# Designing a helical minibinder for a putative Caldilinea transposase

The target is a putative transposase from Caldilinea, possibly a single domain of it: MAQPPAHPTARMTRMEVLHPHYASLDIHKKTVVACALTTEPNGRLRRQIRTFGTMTAELLALGDRLQTLGVRTVVMESTSEFWKPVYDLLEGRFELLVVNA

The starting design is an 83-residue minibinder: MIEEIFKLFAKVKEEMKNDKEIYKRLDNLEKQFEKNVKEGKLSGVILARYMSRLAILEERVKSKKIKSEFDAAIYALEMLSLQ

Computed backbone of the complex, before any changes:
Amino acid sequence: MAQPPAHPTARMTRMEVLHPHYASLDIHKKTVVACALTTEPNGRLRRQIRTFGTMTAELLALGDRLQTLGVRTVVMESTSEFWKPVYDLLEGRFELLVVNA
Amino acid sequence: MIEEIFKLFAKVKEEMKNDKEIYKRLDNLEKQFEKNVKEGKLSGVILARYMSRLAILEERVKSKKIKSEFDAAIYALEMLSLQ
């Protein structure tokens, strides 16, 4: 007997499971540079970089932009205090990872 | 493949040796990558982080030639992630 019919996750490539749409944030006092890495249907990696201000309306626009791009995981560095307000505004919308520099 | 990535890191660092901020960020990324390799901690998410961080630095580079070297490094990381 062959194994059971594939679960949707079982038919995905390891690449698709490991890279579900990702953004990295380079956070400074007054700016956030966001790089979204997404996979196009043809398998190509797409890079989209945009700079946002750090006032609340701009950070909400950042979140909206990332959501529109289908980003699920957002990574930010922990080397300064500037990431904390961004974390607080984005919490609940994405899987947030804070990484030591 | 990993050896090629280290050669590409070294090349972009040399190209940026006169930009202290970018050089320092590249050096930190290279050291973090060395640590990930040594510890066997390379995953798709980790590779995507390096690709993203290099792409952010590339935005600040004005030379088209140097940008192409950044792109080569990013492409090598992408190829590694497909293995």

The site lies mostly on the target's strands. It mixes hydrophobic and aromatic side chains (Y22, V33, C35, L37, L45, V99) with polar and charged ones (S24, D26, R47, E77). All structures and binding effects described here come from computation, and none from experiment.

The binder's helix 3 supplies most of the starting interface. Its V45, A48 and R49 gather around target Y22, while S52 and I56 lie against target C35. Binder R25, on helix 2, pairs with target D26, and binder E58 and D71, on helices 3 and 4, pair with target R47.

Each candidate is compared with the parent sequence, the best design up to that point. Changes always refer to binder residues.

## Helix 3 and its flanking contacts

The first candidate combines R53->N and A55->E, and predicted binding is sharply reduced. In the parent sequence, R53 forms salt bridges with target D26 and E77 and a hydrogen bond to the target L25 backbone, while A55 only grazes target C35, R47 and I49. The candidate has no reliable placement on the target. Asparagine may be too short here, or glutamate too large for the space alanine occupies.

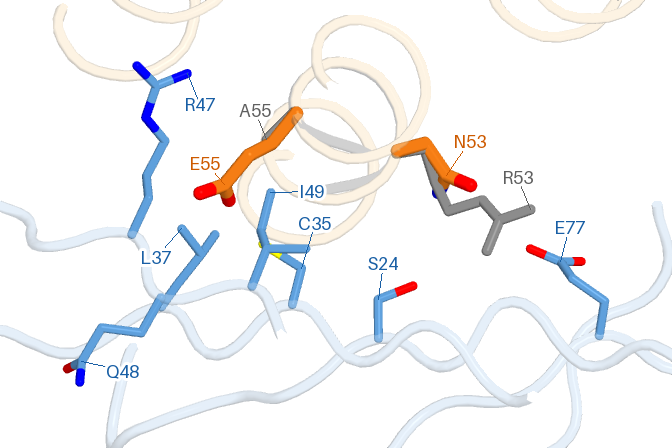
R53->N and A55->E overlaid on the parent pose near target S24, C35, R47 and E77, with old side chains gray, new ones orange and target residues blue. Only one of the repeated predictions is pictured each time, with dashes for its possible hydrogen bonds; the text follows the consensus of the predictions, so the two can differ.

R53->Q with L82->R gives a better predicted binder. Q53 trades the arginine's contacts for a hydrogen bond to target S24. On helix 4, position 82 stops resting on target M15 and hydrogen bonds to the target G43 backbone, while binder I74 eases away from target R47. Either change could be responsible, but the salt bridges at 53 are evidently dispensable. Both changes enter the parent sequence.

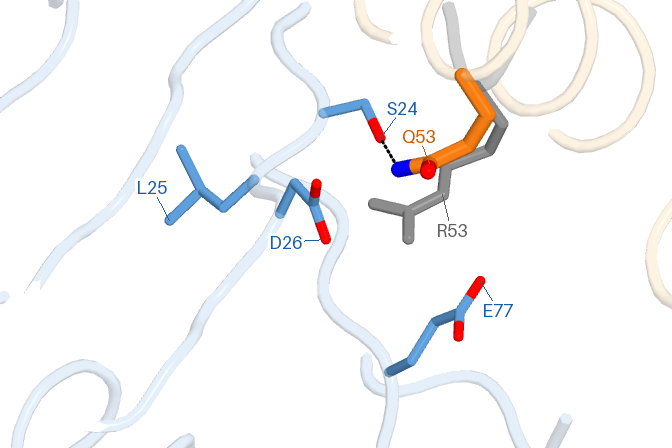
R53->Q beside target S24, L25, D26 and E77.

With L42->E and S52->H, the design is predicted to bind much worse. Loop position 42 has no lasting target contact in either form. S52 sits against target C35, whereas histidine spreads across target Y22, A23, S24, C35 and L37 and adds hydrogen bonds. However, the binder shifts, and R49, Q53 and I56 lose contacts with target V99, S24 and D26, respectively. The ring may gain its contacts by displacing the helix.

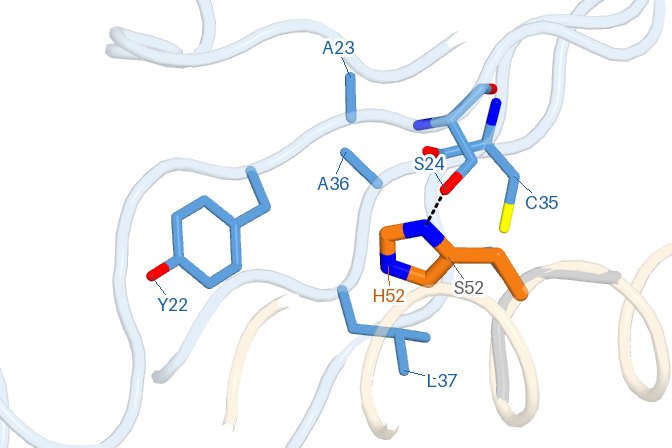
S52->H among target Y22, A23, S24, C35 and L37.

The pair L47->I and E78->M underperforms in silico. Position 47 on helix 3 makes no steady target contact before or after, and methionine at 78 on helix 4 leans on target L45 just as glutamate does. The binder moves, but the contacts offer no clear reason for the decline. The parent sequence stays.

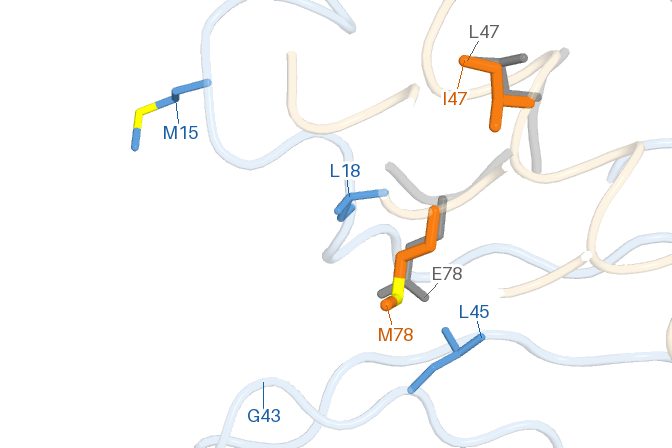
E78->M and L47->I, with target M15, L18, G43 and L45.

R25->Y together with S52->H is expected to hurt badly. No dependable binding arrangement emerges. Tyrosine cannot reproduce the salt bridge from R25 to target D26, and histidine again puts a ring where serine meets target C35. Either could account for the result.

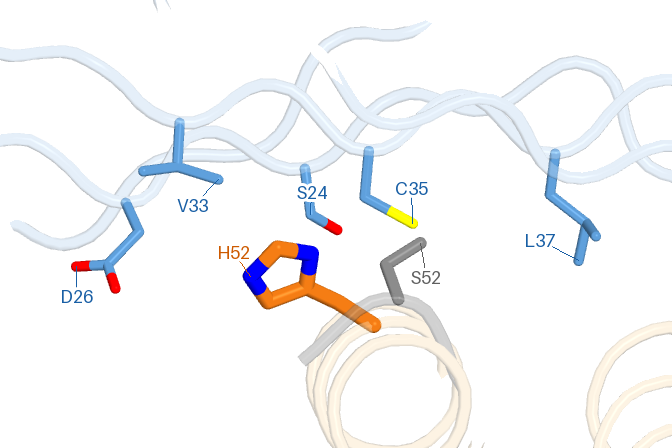
S52->H near target S24, D26, V33, C35 and L37.

A candidate carrying S52->K and I74->E is a far poorer predicted binder. Its position on the target is uncertain. Lysine replaces the small serine against target C35, and glutamate replaces a helix 4 isoleucine that only brushes target R47. Every larger residue tried at 52 has fared badly, which suggests crowding, although each came with another change.

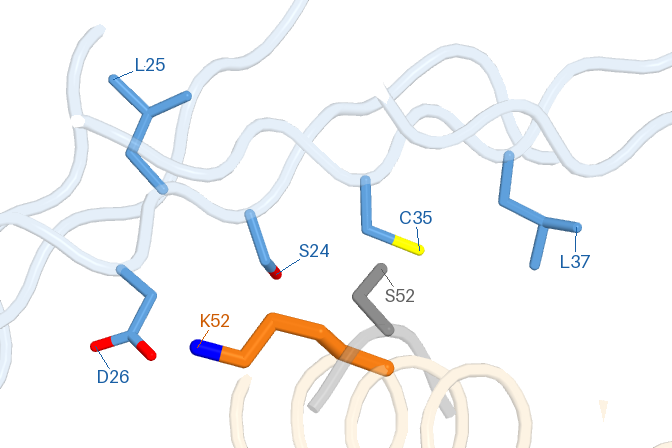
S52->K near target S24, L25, D26, C35 and L37.

When Q53->M accompanies I56->L, predicted binding is greatly reduced. No convincing complex forms in the model. Methionine lacks the amide that Q53 uses to bond with target S24. Leucine branches farther from the backbone than isoleucine and may fit poorly where I56 meets target D26, V33 and C35.

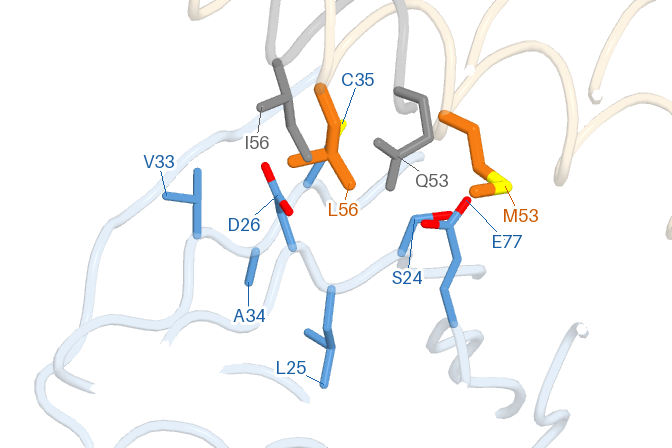
Q53->M and I56->L facing target S24, D26, V33, C35 and E77.

S52->G, on its own, outperforms the parent sequence in silico by a wide margin. Where serine presses on target C35, glycine makes only glancing contact with target S24, C35 and L37. The gains appear nearby: V45 reaches target V75, R49 forms a backbone hydrogen bond with target S24, and Q53 bonds to the target L25 backbone. Glycine usually destabilizes a helix, but removing the side chain here seems to let helix 3 settle closer to the strands. G52 is carried forward.

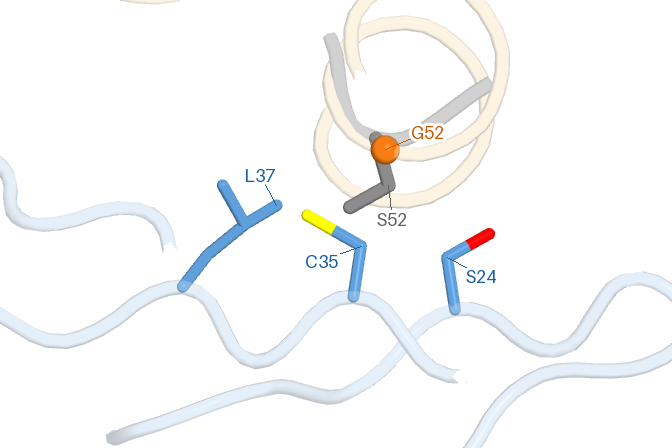
S52->G opposite target S24, C35 and L37.

## The edge and back of helix 3

I46->G is predicted to make binding much worse. The isoleucine just skims target L97 and V99, and glycine keeps no regular contact. Elsewhere, R49 loses its backbone hydrogen bond with target S24, and M51 leaves target L45. At this position, glycine may loosen the helix with no gain in fit to compensate.

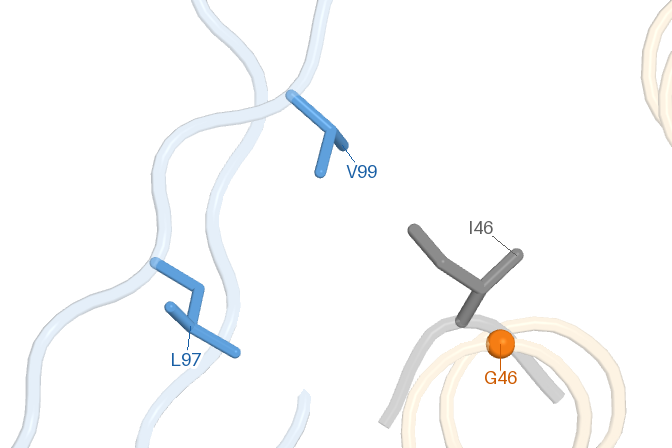
I46->G near target L97 and V99.

L54->A underperforms heavily in silico. Neither residue contacts the target consistently, yet the backbone bond from R49 to target S24 disappears, as does the packing of I74 on target R47, which this parent shows. The effect is presumably indirect, with leucine perhaps supporting the binder's own fold.

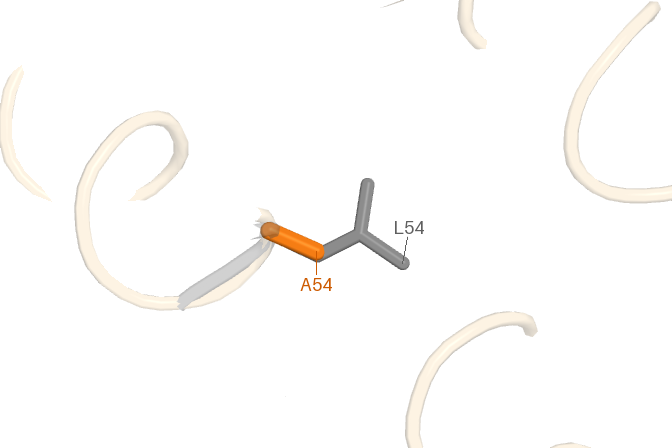
L54->A with the parent binder overlaid on the new pose and no target residue close enough to draw.

## Helix 2 and the end of the target chain

Q32->F yields a much poorer predicted binder. Both glutamine and phenylalanine lie against A101, the last residue of the target chain shown. R49 again loses its backbone bond with target S24, and M51 lets go of target L45. The local contact does not explain this, though a rigid, nonpolar ring may suit this loop less well than a flexible amide.

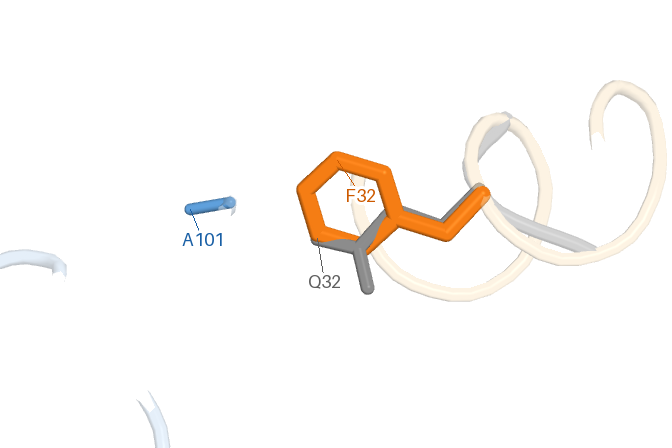
Q32->F beside target A101, with the parent binder overlaid on the new pose.

Combining Q32->F with K35->R also leaves predicted binding far below that of the parent sequence. Unlike lysine, which has no steady partner, R35 hydrogen bonds to the target A101 backbone. F32 still rests on that residue, and the backbone bond from R49 to target S24 is still missing. Since F32 alone causes a large drop, this says little against arginine at 35.

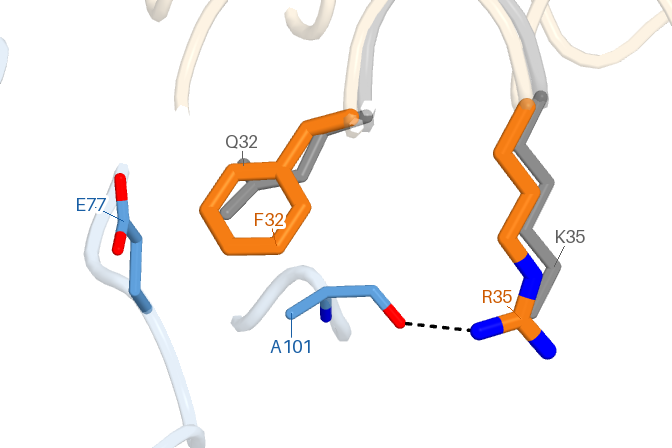
Q32->F and K35->R with target E77 and A101.

## Where helices 3 and 4 meet the strands

M51->F plus E78->Q is expected to hurt considerably. M51 spans target L37 and L45, but phenylalanine keeps only L37. Q78 stays on target L45, as glutamate does. V45 also loses target V75, and R49 loses its backbone bond with target S24 and its packing on target E77. A stiff ring may disturb the seating of helix 3, although the loss of charge at 78 could contribute.

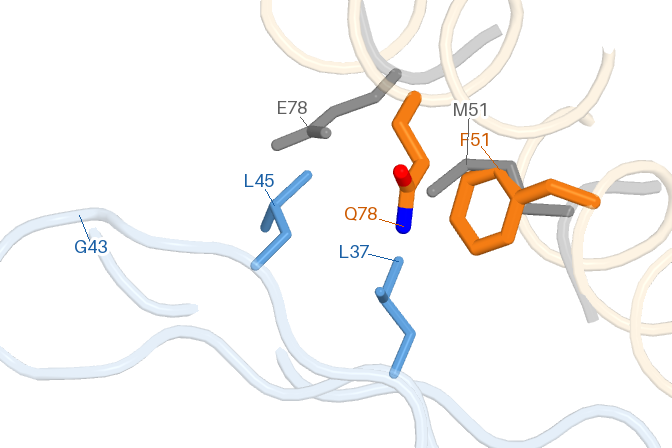
M51->F and E78->Q around target L37, G43 and L45.

The candidate with V45->M and R82->N is predicted to bind worse. Valine nestles among target Y22, T73, V75 and L97, and the longer methionine misses V75. The short N82 gives up the arginine's hydrogen bond to the target G43 backbone and only brushes target H19. Either loss could matter.

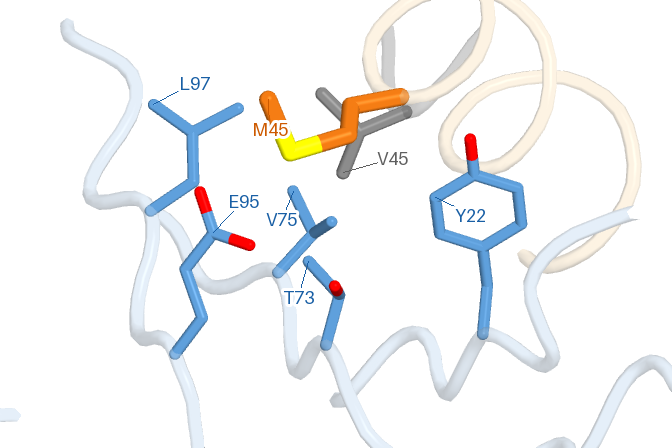
V45->M among target Y22, T73, V75, E95 and L97.

For I56->L with D71->A, predicted binding is severely reduced. The model finds no trustworthy placement. Alanine removes the salt bridge between D71 and target R47, while leucine reshapes the side chain that fits against target D26, V33 and C35. Both candidates with L56 behave this way, casting suspicion on it without isolating it.

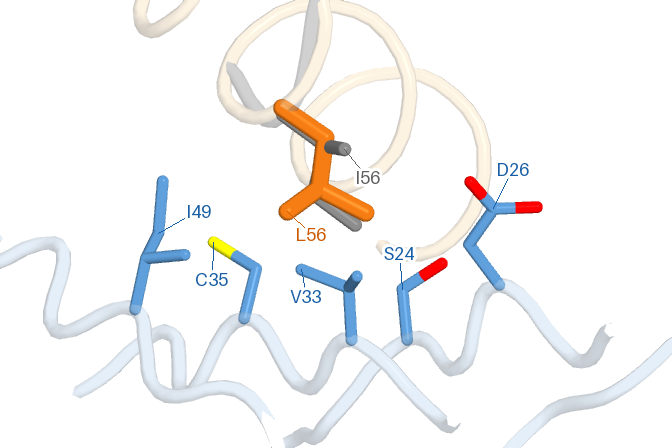
I56->L overlaid on the parent pose near target S24, D26, V33, C35 and I49.

## Helices 2 and 3 around target D26, E77 and V99

R25->K with I46->Y leaves predicted binding essentially unchanged. Lysine loses the arginine's salt bridge to target D26 and only grazes target D26 and H28. Tyrosine rests on target L97, which isoleucine merely skims. A loss and a gain may cancel, or both may be minor. Neither change is kept.

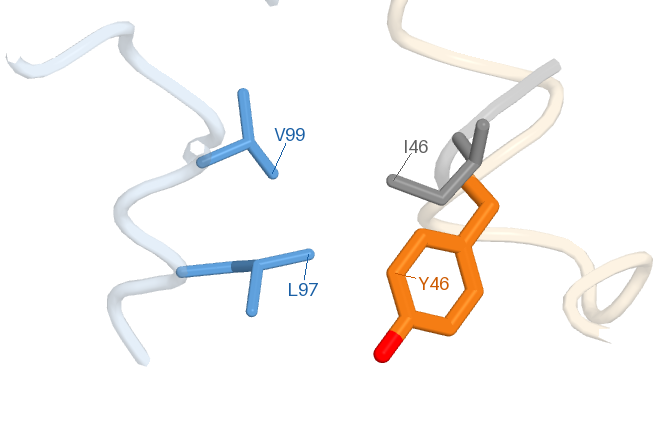
I46->Y next to target L97 and V99.

With K35->R and R49->F, predicted binding is improved. R35 again supplies a hydrogen bond to the target A101 backbone that lysine lacks. F49 gives up the arginine's salt bridge with target E77, but keeps the backbone bond with target S24 and the packing on target V75, E77 and V99, and adds target M76. Binder R25 now pairs with target E77, while I74 leaves target R47. An aromatic ring plausibly suits this largely hydrophobic patch once another arginine attends to the acid, though the two changes cannot be credited separately. Both are kept.

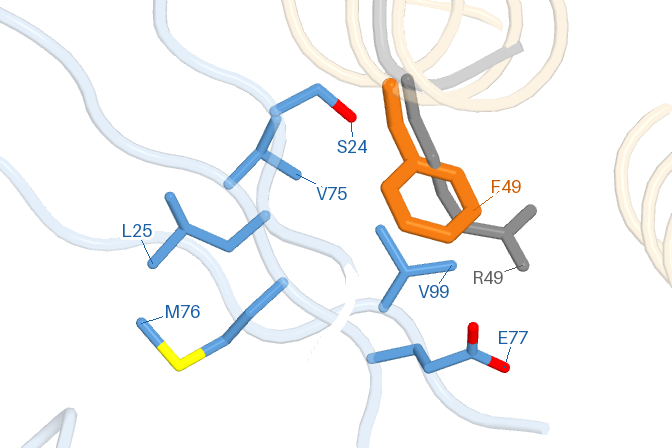
R49->F among target S24, L25, V75, M76, E77 and V99.

## What the target wants from a binder

The best design carries K35->R, R49->F, S52->G, R53->Q and L82->R: MIEEIFKLFAKVKEEMKNDKEIYKRLDNLEKQFERNVKEGKLSGVILAFYMGQLAILEERVKSKKIKSEFDAAIYALEMLSRQ

It is predicted to bind far better than the starting design, and its interface is modelled with confidence.

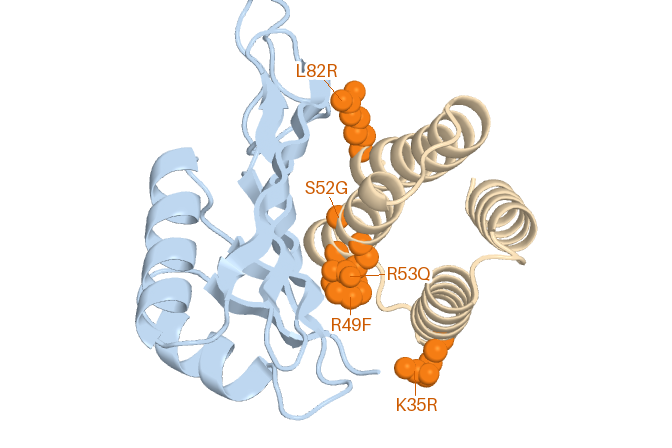
The final complex, with the target pale blue, the binder pale orange and side chains that differ from the start as orange spheres.

The predictions favor a helix lying close against the target's strands. The clearest evidence is for glycine at binder position 52, opposite target S24, C35 and L37. Around it, the favored design places compact V45 and A48 on target Y22, aromatic F49 on the patch around target V75 and V99, and branched I56 on target V33 and C35. Polar Q53 bonds with target S24 and L25. The backbone hydrogen bond from position 49 to target S24 appears to signal good seating, since several much poorer candidates lose it.

At the margins, the predictions favor complementary charges and hydrogen bond donors. Binder E58 and D71 pair with target R47, and R25 pairs with target E77. Binder Q32 and R35 bond to the backbone of target N100 and A101, while E59 and E78 rest on target I49 and L45.

The single changes argue against phenylalanine at 32, glycine at 46 and alanine at 54, even though these positions have little or no packing against the target. Paired changes cast doubt on large residues at 52, leucine at 56 and phenylalanine at 51. In these models, extra contacts at one residue count for little when the rest of helix 3 loses its fit.